Mutating a nanobody against lactoylglutathione lyase

The target is lactoylglutathione lyase from Enterobacterales: MRIAHIMLRVSNLTRSIKFYTEILNMDLLICKDFPNGKFTIAYVGYGGEFDGALIELTHNWEITEYEIGNGFGHIAIYTEDVFAICDKIILNGGNVVRMPGPKKYGETIIAFATDPDGYQIEFVEYKKTHSINRLNN

The starting nanobody, numbered sequentially along its chain: EVQLQASGGGLVQAGGSLRLSCAASRSIDDGYRSGWYRQAPGKQRELVASIVNDEFKNYPDSVKGRFAISRDNAENTVYLQMNSLKPEDTAVYYCNTRNEDLRLFWGQGTQVTVSS

The predicted pose of the binder on its target:
Amino acid sequence: MRIAHIMLRVSNLTRSIKFYTEILNMDLLICKDFPNGKFTIAYVGYGGEFDGALIELTHNWEITEYEIGNGFGHIAIYTEDVFAICDKIILNGGNVVRMPGPKKYGETIIAFATDPDGYQIEFVEYKKTHSINRLNN
Amino acid sequence: EVQLQASGGGLVQAGGSLRLSCAASRSIDDGYRSGWYRQAPGKQRELVASIVNDEFKNYPDSVKGRFAISRDNAENTVYLQMNSLKPEDTAVYYCNTRNEDLRLFWGQGTQVTVSS
């Protein structure tokens, strides 16, 4: 068993697709309209045979904003260079809410950003010499 | 099940153009990603173009502005127009598509050789 996807409701689908694909280097796998229900679904993710969970971006055509509430935490993405992805987000007008640095109780470099709707994303450094062997990544 | 047939490769001089075709055995919903990839000897396979609907097209910097992906839904075919070809574009070119179950289907490769 594995996680197939996590769904996020987004207020502007094109904006969210661009963030996840152009800034975070994901692939767009599906973008389909469902006119009877007045919504569009897109799937984004890192492609290939080691497909992790995808992100489903769901846009209800008549909704212009959502309240996330206080119960959502974040999704986490491994990267080799947390500083580089945060710089890319900032250069593209994105929001980095915790700058790259080691965890409070550890050596792993992390950062936090928000997507265009305010969903938090944690970036976690992985190093090829040690961390990748533990996570099979 | 989808079967893909890539064609249109060949030998071309630098600065020339080629159009690759990826014909599907049945209709493919244009809401699913189709892509073109290439693999040169001793290198890893790399993306050169992808398309979802006619709206979302993506290219790596190495081919951006020179290559164009398109589709003809009536012919169940995805195209790669390759312009201003360079010797470093020499590779076997592959197409793929995903179906409604997100399963990935690959075509057989077509050789592109660009002479200096």
């Amino acid at each position: 068993m594995r996680i197939a996807h996590i769904m996020l409701r987004v207020s502007n689908l094109t904006r969210s697709i661009k963030f996840y694909t152009e800034i975070l280097n994901m692939d767009l796998l599906i973008c389909k309209d469902f006119p009877n229900g007045k919504f569009t679904i897109a799937y984004v993710g890192y492609g290939g045979e080691f497909d992790g969970a995808l992100i489903e971006l769901t846009h209800n055509w008549e909704i212009t904003e959502y309240e996330i509430g206080n119960g959502f935490g974040h999704i986490a993405i491994y990267t080799e260079d947390v500083f580089a992805i945060c710089d890319k987000i900032i250069l593209n007008g994105g929001n980095v809410v915790r700058m790259p640095g080691p965890k409070k109780y550890g050596e792993t470099i992390i950062a936090f950003a928000t997507d265009p709707d305010g969903y938090q994303i944690e970036f976690v450094e992985y190093k090829k010499t040690h961390s990748i062997n533990r996570l099979n990544n | 099940e989808v079967q893909l047939q890539a064609s249109g490769g060949g030998l071309v001089q630098a600065g020339g153009s080629l159009r690759l075709s990826c014909a599907a055995s049945r209709s493919i919903d244009d809401g699913y990603r189709s892509g073109w990839y290439r693999q040169a000897p001793g290198k890893q396979r790399e993306l050169v173009a992808s398309i979802v609907n006619d709206e979302f097209k993506n290219y790596p910097d190495s081919v951006k502005g020179r290559f164009a992906i398109s589709r003809d839904n009536a012919e169940n075919t995805v195209y790669l127009q390759m312009n201003s070809l360079k010797p470093e574009d020499t590779a076997v070119y592959y197409c793929n598509t995903r179906n409604e179950d997100l399963r990935l289907f690959w075509g057989q490769g077509t050789q592109v050789t660009v002479s200096s």

Every structure and binding effect described here is a computer prediction, and none is a measurement.

What does G31->M + Y32->E do to the starting binder? Its G31 forms a backbone hydrogen bond with the target's C31, and Y32 rests on the target's I30 and K32. The modelled interface deteriorates sharply. No reliable binding pose emerges, so the added bulk, the lost ring or both could be responsible.

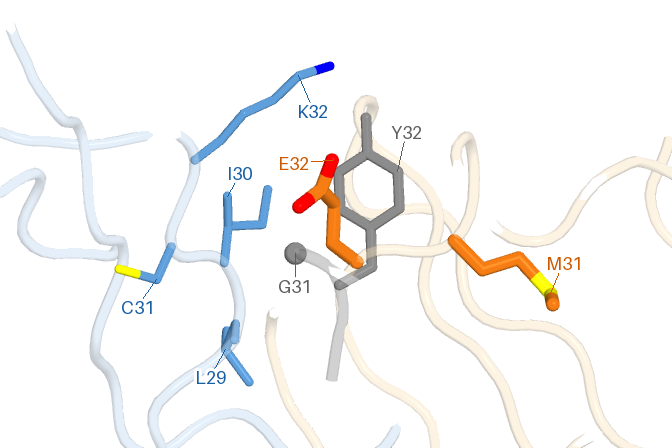
G31->M + Y32->E beside the target's L29, I30, C31 and K32, with old side chains gray, new ones orange and target residues blue. Dashes in these pictures mark polar contacts in a single prediction; the discussion ignores those that don't recur across predictions.

How does R98->K + L102->Y fare? In CDR3, R98 touches the target's L29 and forms a salt bridge with its D51, while L102 meets its I30. This variant comes out behind in the prediction. Both new residues keep the nonpolar contacts and reach the target's F50, but the salt bridge disappears, which may outweigh the extra packing.

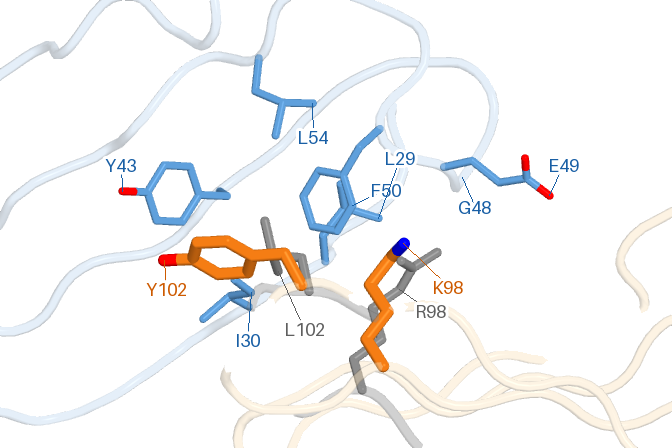
R98->K + L102->Y near the target's L29, I30 and F50.

What about Y32->S + R98->V? These mutations replace the ring on the target's I30 and K32 and the arginine paired with its D51. The calculation favors the variant, which becomes the parent sequence. Both smaller residues only graze the target's L29 and I30, but the binder's L102 gains contact with the target's L29 and L54. Removing bulk may let that leucine settle in, and the D51 salt bridge appears dispensable.

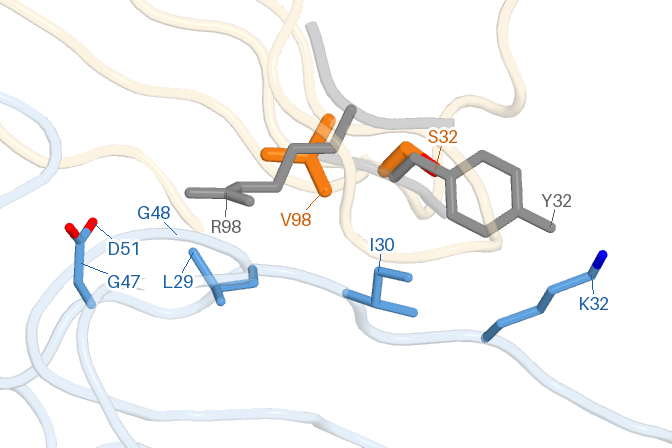
Y32->S + R98->V near the target's L29, I30, K32 and D51.

What follows from R33->K + E100->I? The binder's R33 lies along the target's D27, L28 and L29, with a salt bridge to D27 and a backbone hydrogen bond to L29. E100 skims the target's I30 and K32. The prediction is about level, and the parent sequence stays. Lysine keeps only the L29 interactions, I100 leans on I30 and K32, and the binder's L102 leaves I30. Gains and losses may cancel.

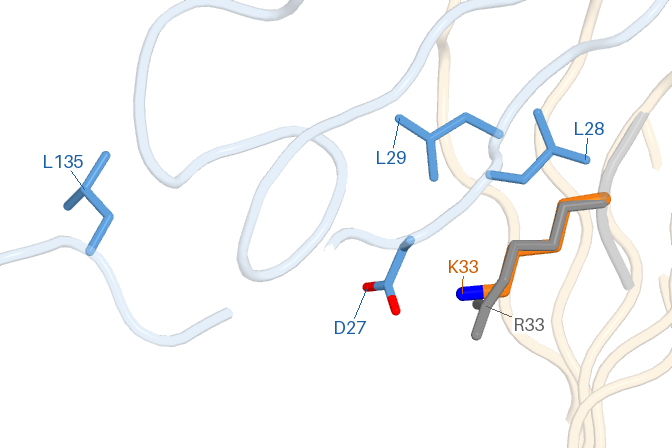
R33->K beside the target's D27, L28 and L29.

How does the interface respond to G31->P + L102->V? G31 bonds to the backbone of the target's C31, and L102 nestles among its L29, I30, Y43 and L54. The result is a poorer predicted binder. Proline, which has no backbone NH, makes no lasting contact, and valine keeps only Y43 and L54. Some contacts form elsewhere, but the binder's D29 loses its salt bridge and R33 its backbone bond to the target's L29, suggesting that CDR1 has shifted.

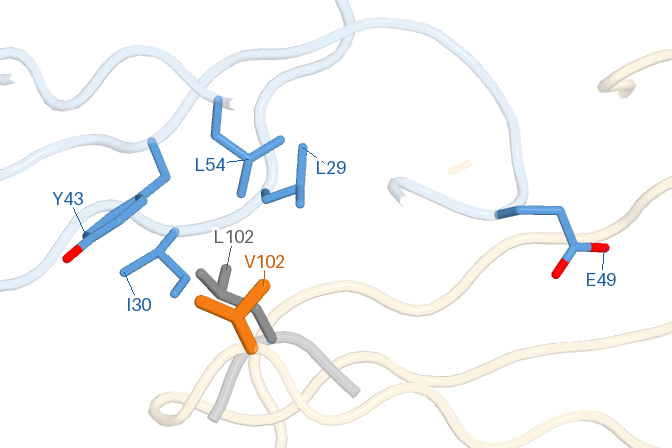
L102->V near the target's L29, I30, Y43 and L54.

And V52->S + L104->Q? In CDR2, V52 sits against the target's L28 and C31, while L104 in CDR3 brushes its G48 and E49. The calculation strongly disfavors this pair. It finds no dependable pose, perhaps because polar side chains replace nonpolar ones at the interface.

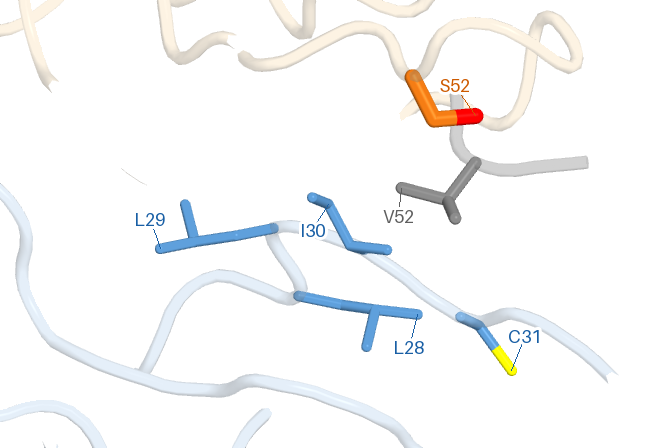
V52->S near the target's L28 and C31.

Where does N53->Y + L102->I lead? N53 hydrogen-bonds to the backbone of the target's C31, and L102 touches its L29, I30, Y43 and L54. The modelled interface deteriorates. Tyrosine keeps the bond and adds packing against C31, although the binder's V52 loses its own contact there. Isoleucine, like valine, gives up L29 and I30, so branching near the backbone may fit this site less well than leucine's shape.

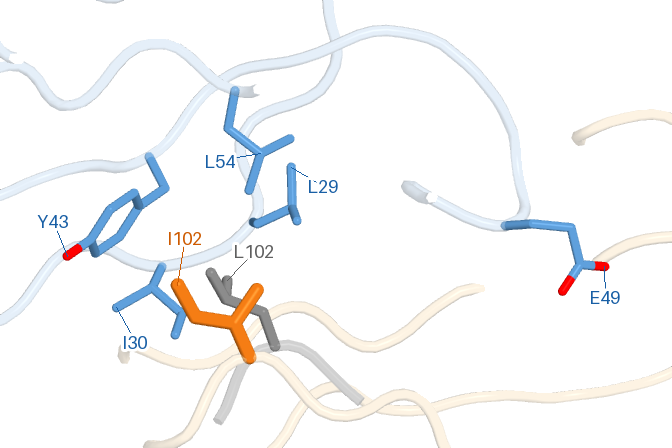
L102->I near the target's L29, I30, Y43 and L54.

What is the effect of D29->V + F56->K? The binder's D29 forms a salt bridge with the target's K32, and F56 covers the target's I17 and L28. The variant comes out far behind in the prediction. It has no trustworthy pose. Removing a charge pair and placing a charge on a hydrophobic patch are both plausible causes.

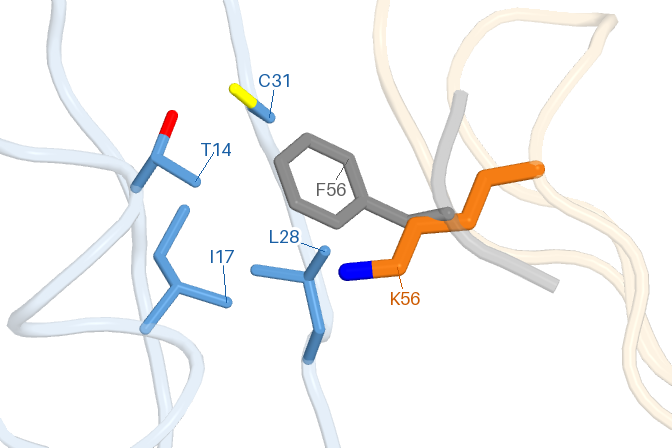
F56->K near the target's T14, I17, L28 and C31.

What happens with L104->W alone? The leucine has only glancing contact with the target's G48 and E49. Tryptophan gives a better predicted binder and is carried forward. It lies against the target's L29, G48 and E49, with a backbone hydrogen bond to E49. The binder's E100 also gains packing against the target's K32, while L102 leaves I30. The broad ring probably covers surface that leucine could not reach.

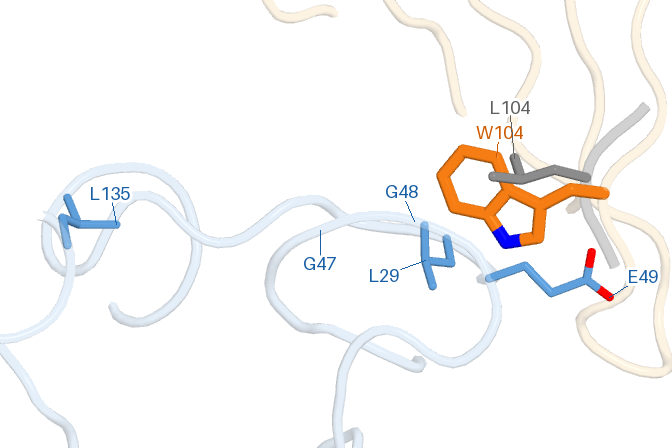
L104->W beside the target's L29, G48 and E49.

How does F56->I + N99->Y compare with the new parent sequence? F56 spans the target's I17 and L28, and N99 hardly reaches its I30. The pair is disfavored by the calculation. Isoleucine holds L28 but loses I17, and tyrosine adds no firm contact. Bridging the target's helix and strand may take a large nonpolar side chain.

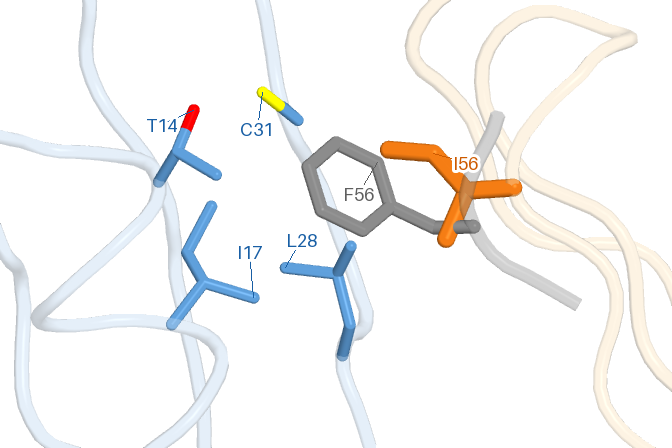
F56->I near the target's I17 and L28.

What comes of R33->Y + N53->D? R33 pairs with the target's D27 and hydrogen-bonds to the backbone of its L28 and L29, while N53 bonds to the backbone of its C31. This variant trails in the prediction. Tyrosine retains only the L29 interactions, aspartate loses the C31 bond, and the binder's W104 loses its bond to the target's E49. Since lysine at 33 dropped similar contacts with no net cost, the mutation at 53 may matter here: aspartate lacks asparagine's hydrogen-bond donor.

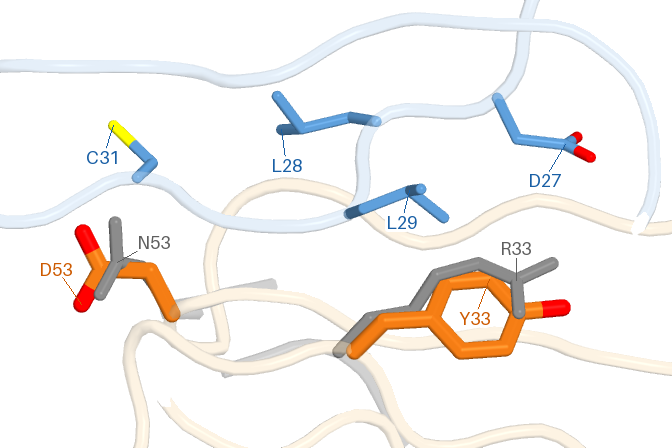
R33->Y + N53->D beside the target's D27, L28, L29 and C31.

What does S32->L + D54->E bring? The binder's S32 grazes the target's L29 and I30, and D54 has no persistent contact. The modelled interface improves, and both mutations join the parent sequence. L32 presses against the target's I30, which L102 also regains, while the binder's E100 loses its packing against the target's K32. E54 still makes no stable contact, so nonpolar packing around I30 is the likelier explanation, though the mutations are not tested separately.

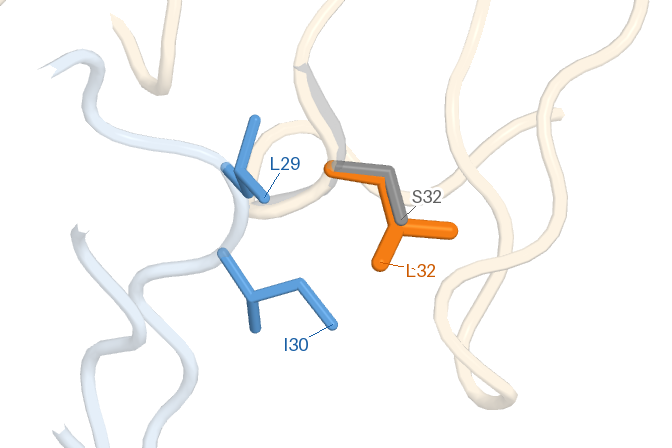
S32->L beside the target's L29 and I30.

What about L32->I? The leucine rests on the target's I30. Its isomer is a poorer predicted binder. Isoleucine only skims the target's L29 and I30, and new packing between the binder's R103 and the target's E49 does not compensate. With size unchanged, shape is the probable cause.

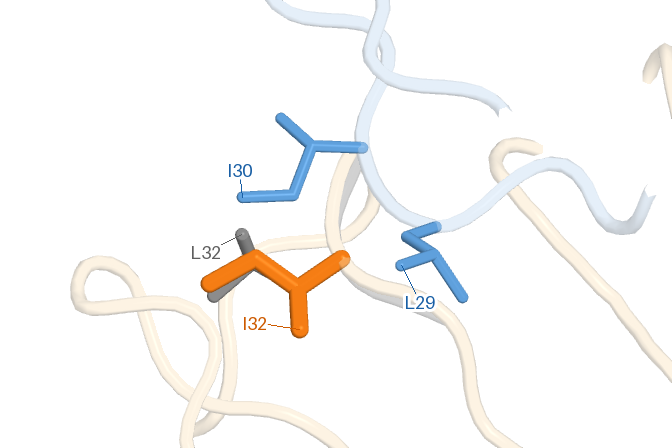
L32->I beside the target's L29 and I30.

How does G31->R turn out? Glycine contributes its backbone hydrogen bond to the target's C31. The variant falls far behind in the prediction. That bond survives, but arginine brings a positive charge against the target's K32, and the binder's D29 and E100 both lose their salt bridges to that lysine. Repulsion is a likely cause. Methionine and proline also appear in disfavored variants, so the position may have little room for any side chain.

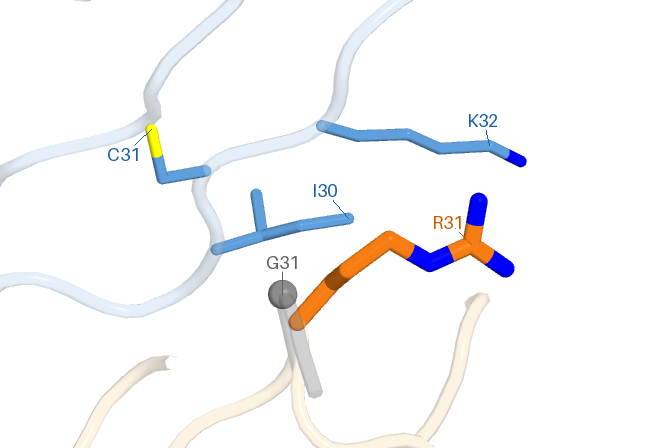
G31->R beside the target's I30, C31 and K32.

What results from V52->L + V98->L? V52 contacts the target's L28 and C31, and V98 lightly touches its L29. The calculation heavily disfavors the pair. No credible pose is found. Crowding at either position is possible, but there are no contacts to confirm it.

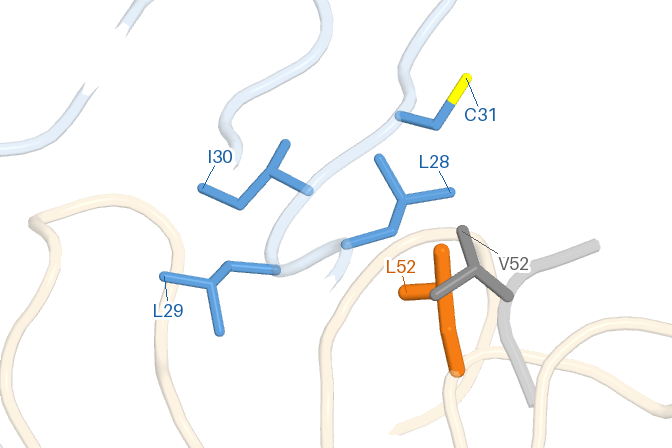
V52->L near the target's L28 and C31.

What does R33->P do? Arginine supplies the salt bridge to the target's D27 and hydrogen bonds to the backbone of its L28 and L29. Proline makes a much poorer predicted binder. The variant has no well-defined pose. Lysine and tyrosine both keep the backbone bond to L29, whereas proline cannot donate such a bond and may distort the loop.

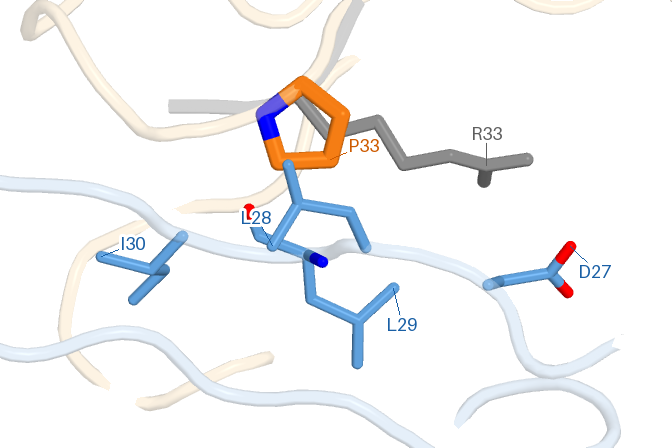
R33->P laid onto the parent sequence's pose, beside the target's D27, L28 and L29.

The best design carries Y32->L + D54->E + R98->V + L104->W. It has a confidently modelled interface and is a far better predicted binder than the start: EVQLQASGGGLVQAGGSLRLSCAASRSIDDGLRSGWYRQAPGKQRELVASIVNEEFKNYPDSVKGRFAISRDNAENTVYLQMNSLKPEDTAVYYCNTVNEDLRWFWGQGTQVTVSS

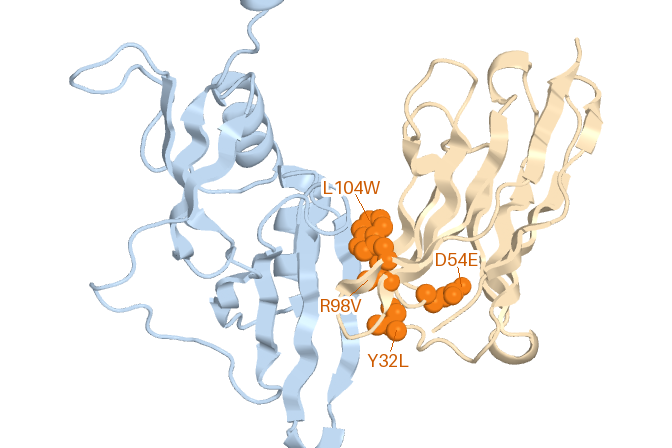
The whole final complex, with the target pale blue, the binder pale orange and side chains that differ from the start as orange spheres.

What does this target want from a binder? The predictions favor backbone pairing with its D27 to K32 stretch, through the binder's G31 and R33, supported by a hydrogen bond from N53. They favor closely fitted nonpolar side chains around it: leucine at 32 on the target's I30, valine at 52 on L28 and C31, phenylalanine at 56 across I17 and L28, leucine at 102 among L29, I30, Y43 and L54, and tryptophan at 104 over L29, G48 and E49. A small valine appears to suit 98. Complementary charges complete the modelled interface, with the binder's D29 and E100 facing the target's K32, R33 facing D27, and R103 facing E49.

Single mutations in the calculation argue against arginine at 31, isoleucine at 32 and proline at 33. Paired mutations suggest, less firmly, avoiding other replacements for G31, polar or larger residues at 52, aspartate at 53, charged or smaller residues at 56, and valine, isoleucine or tyrosine at 102.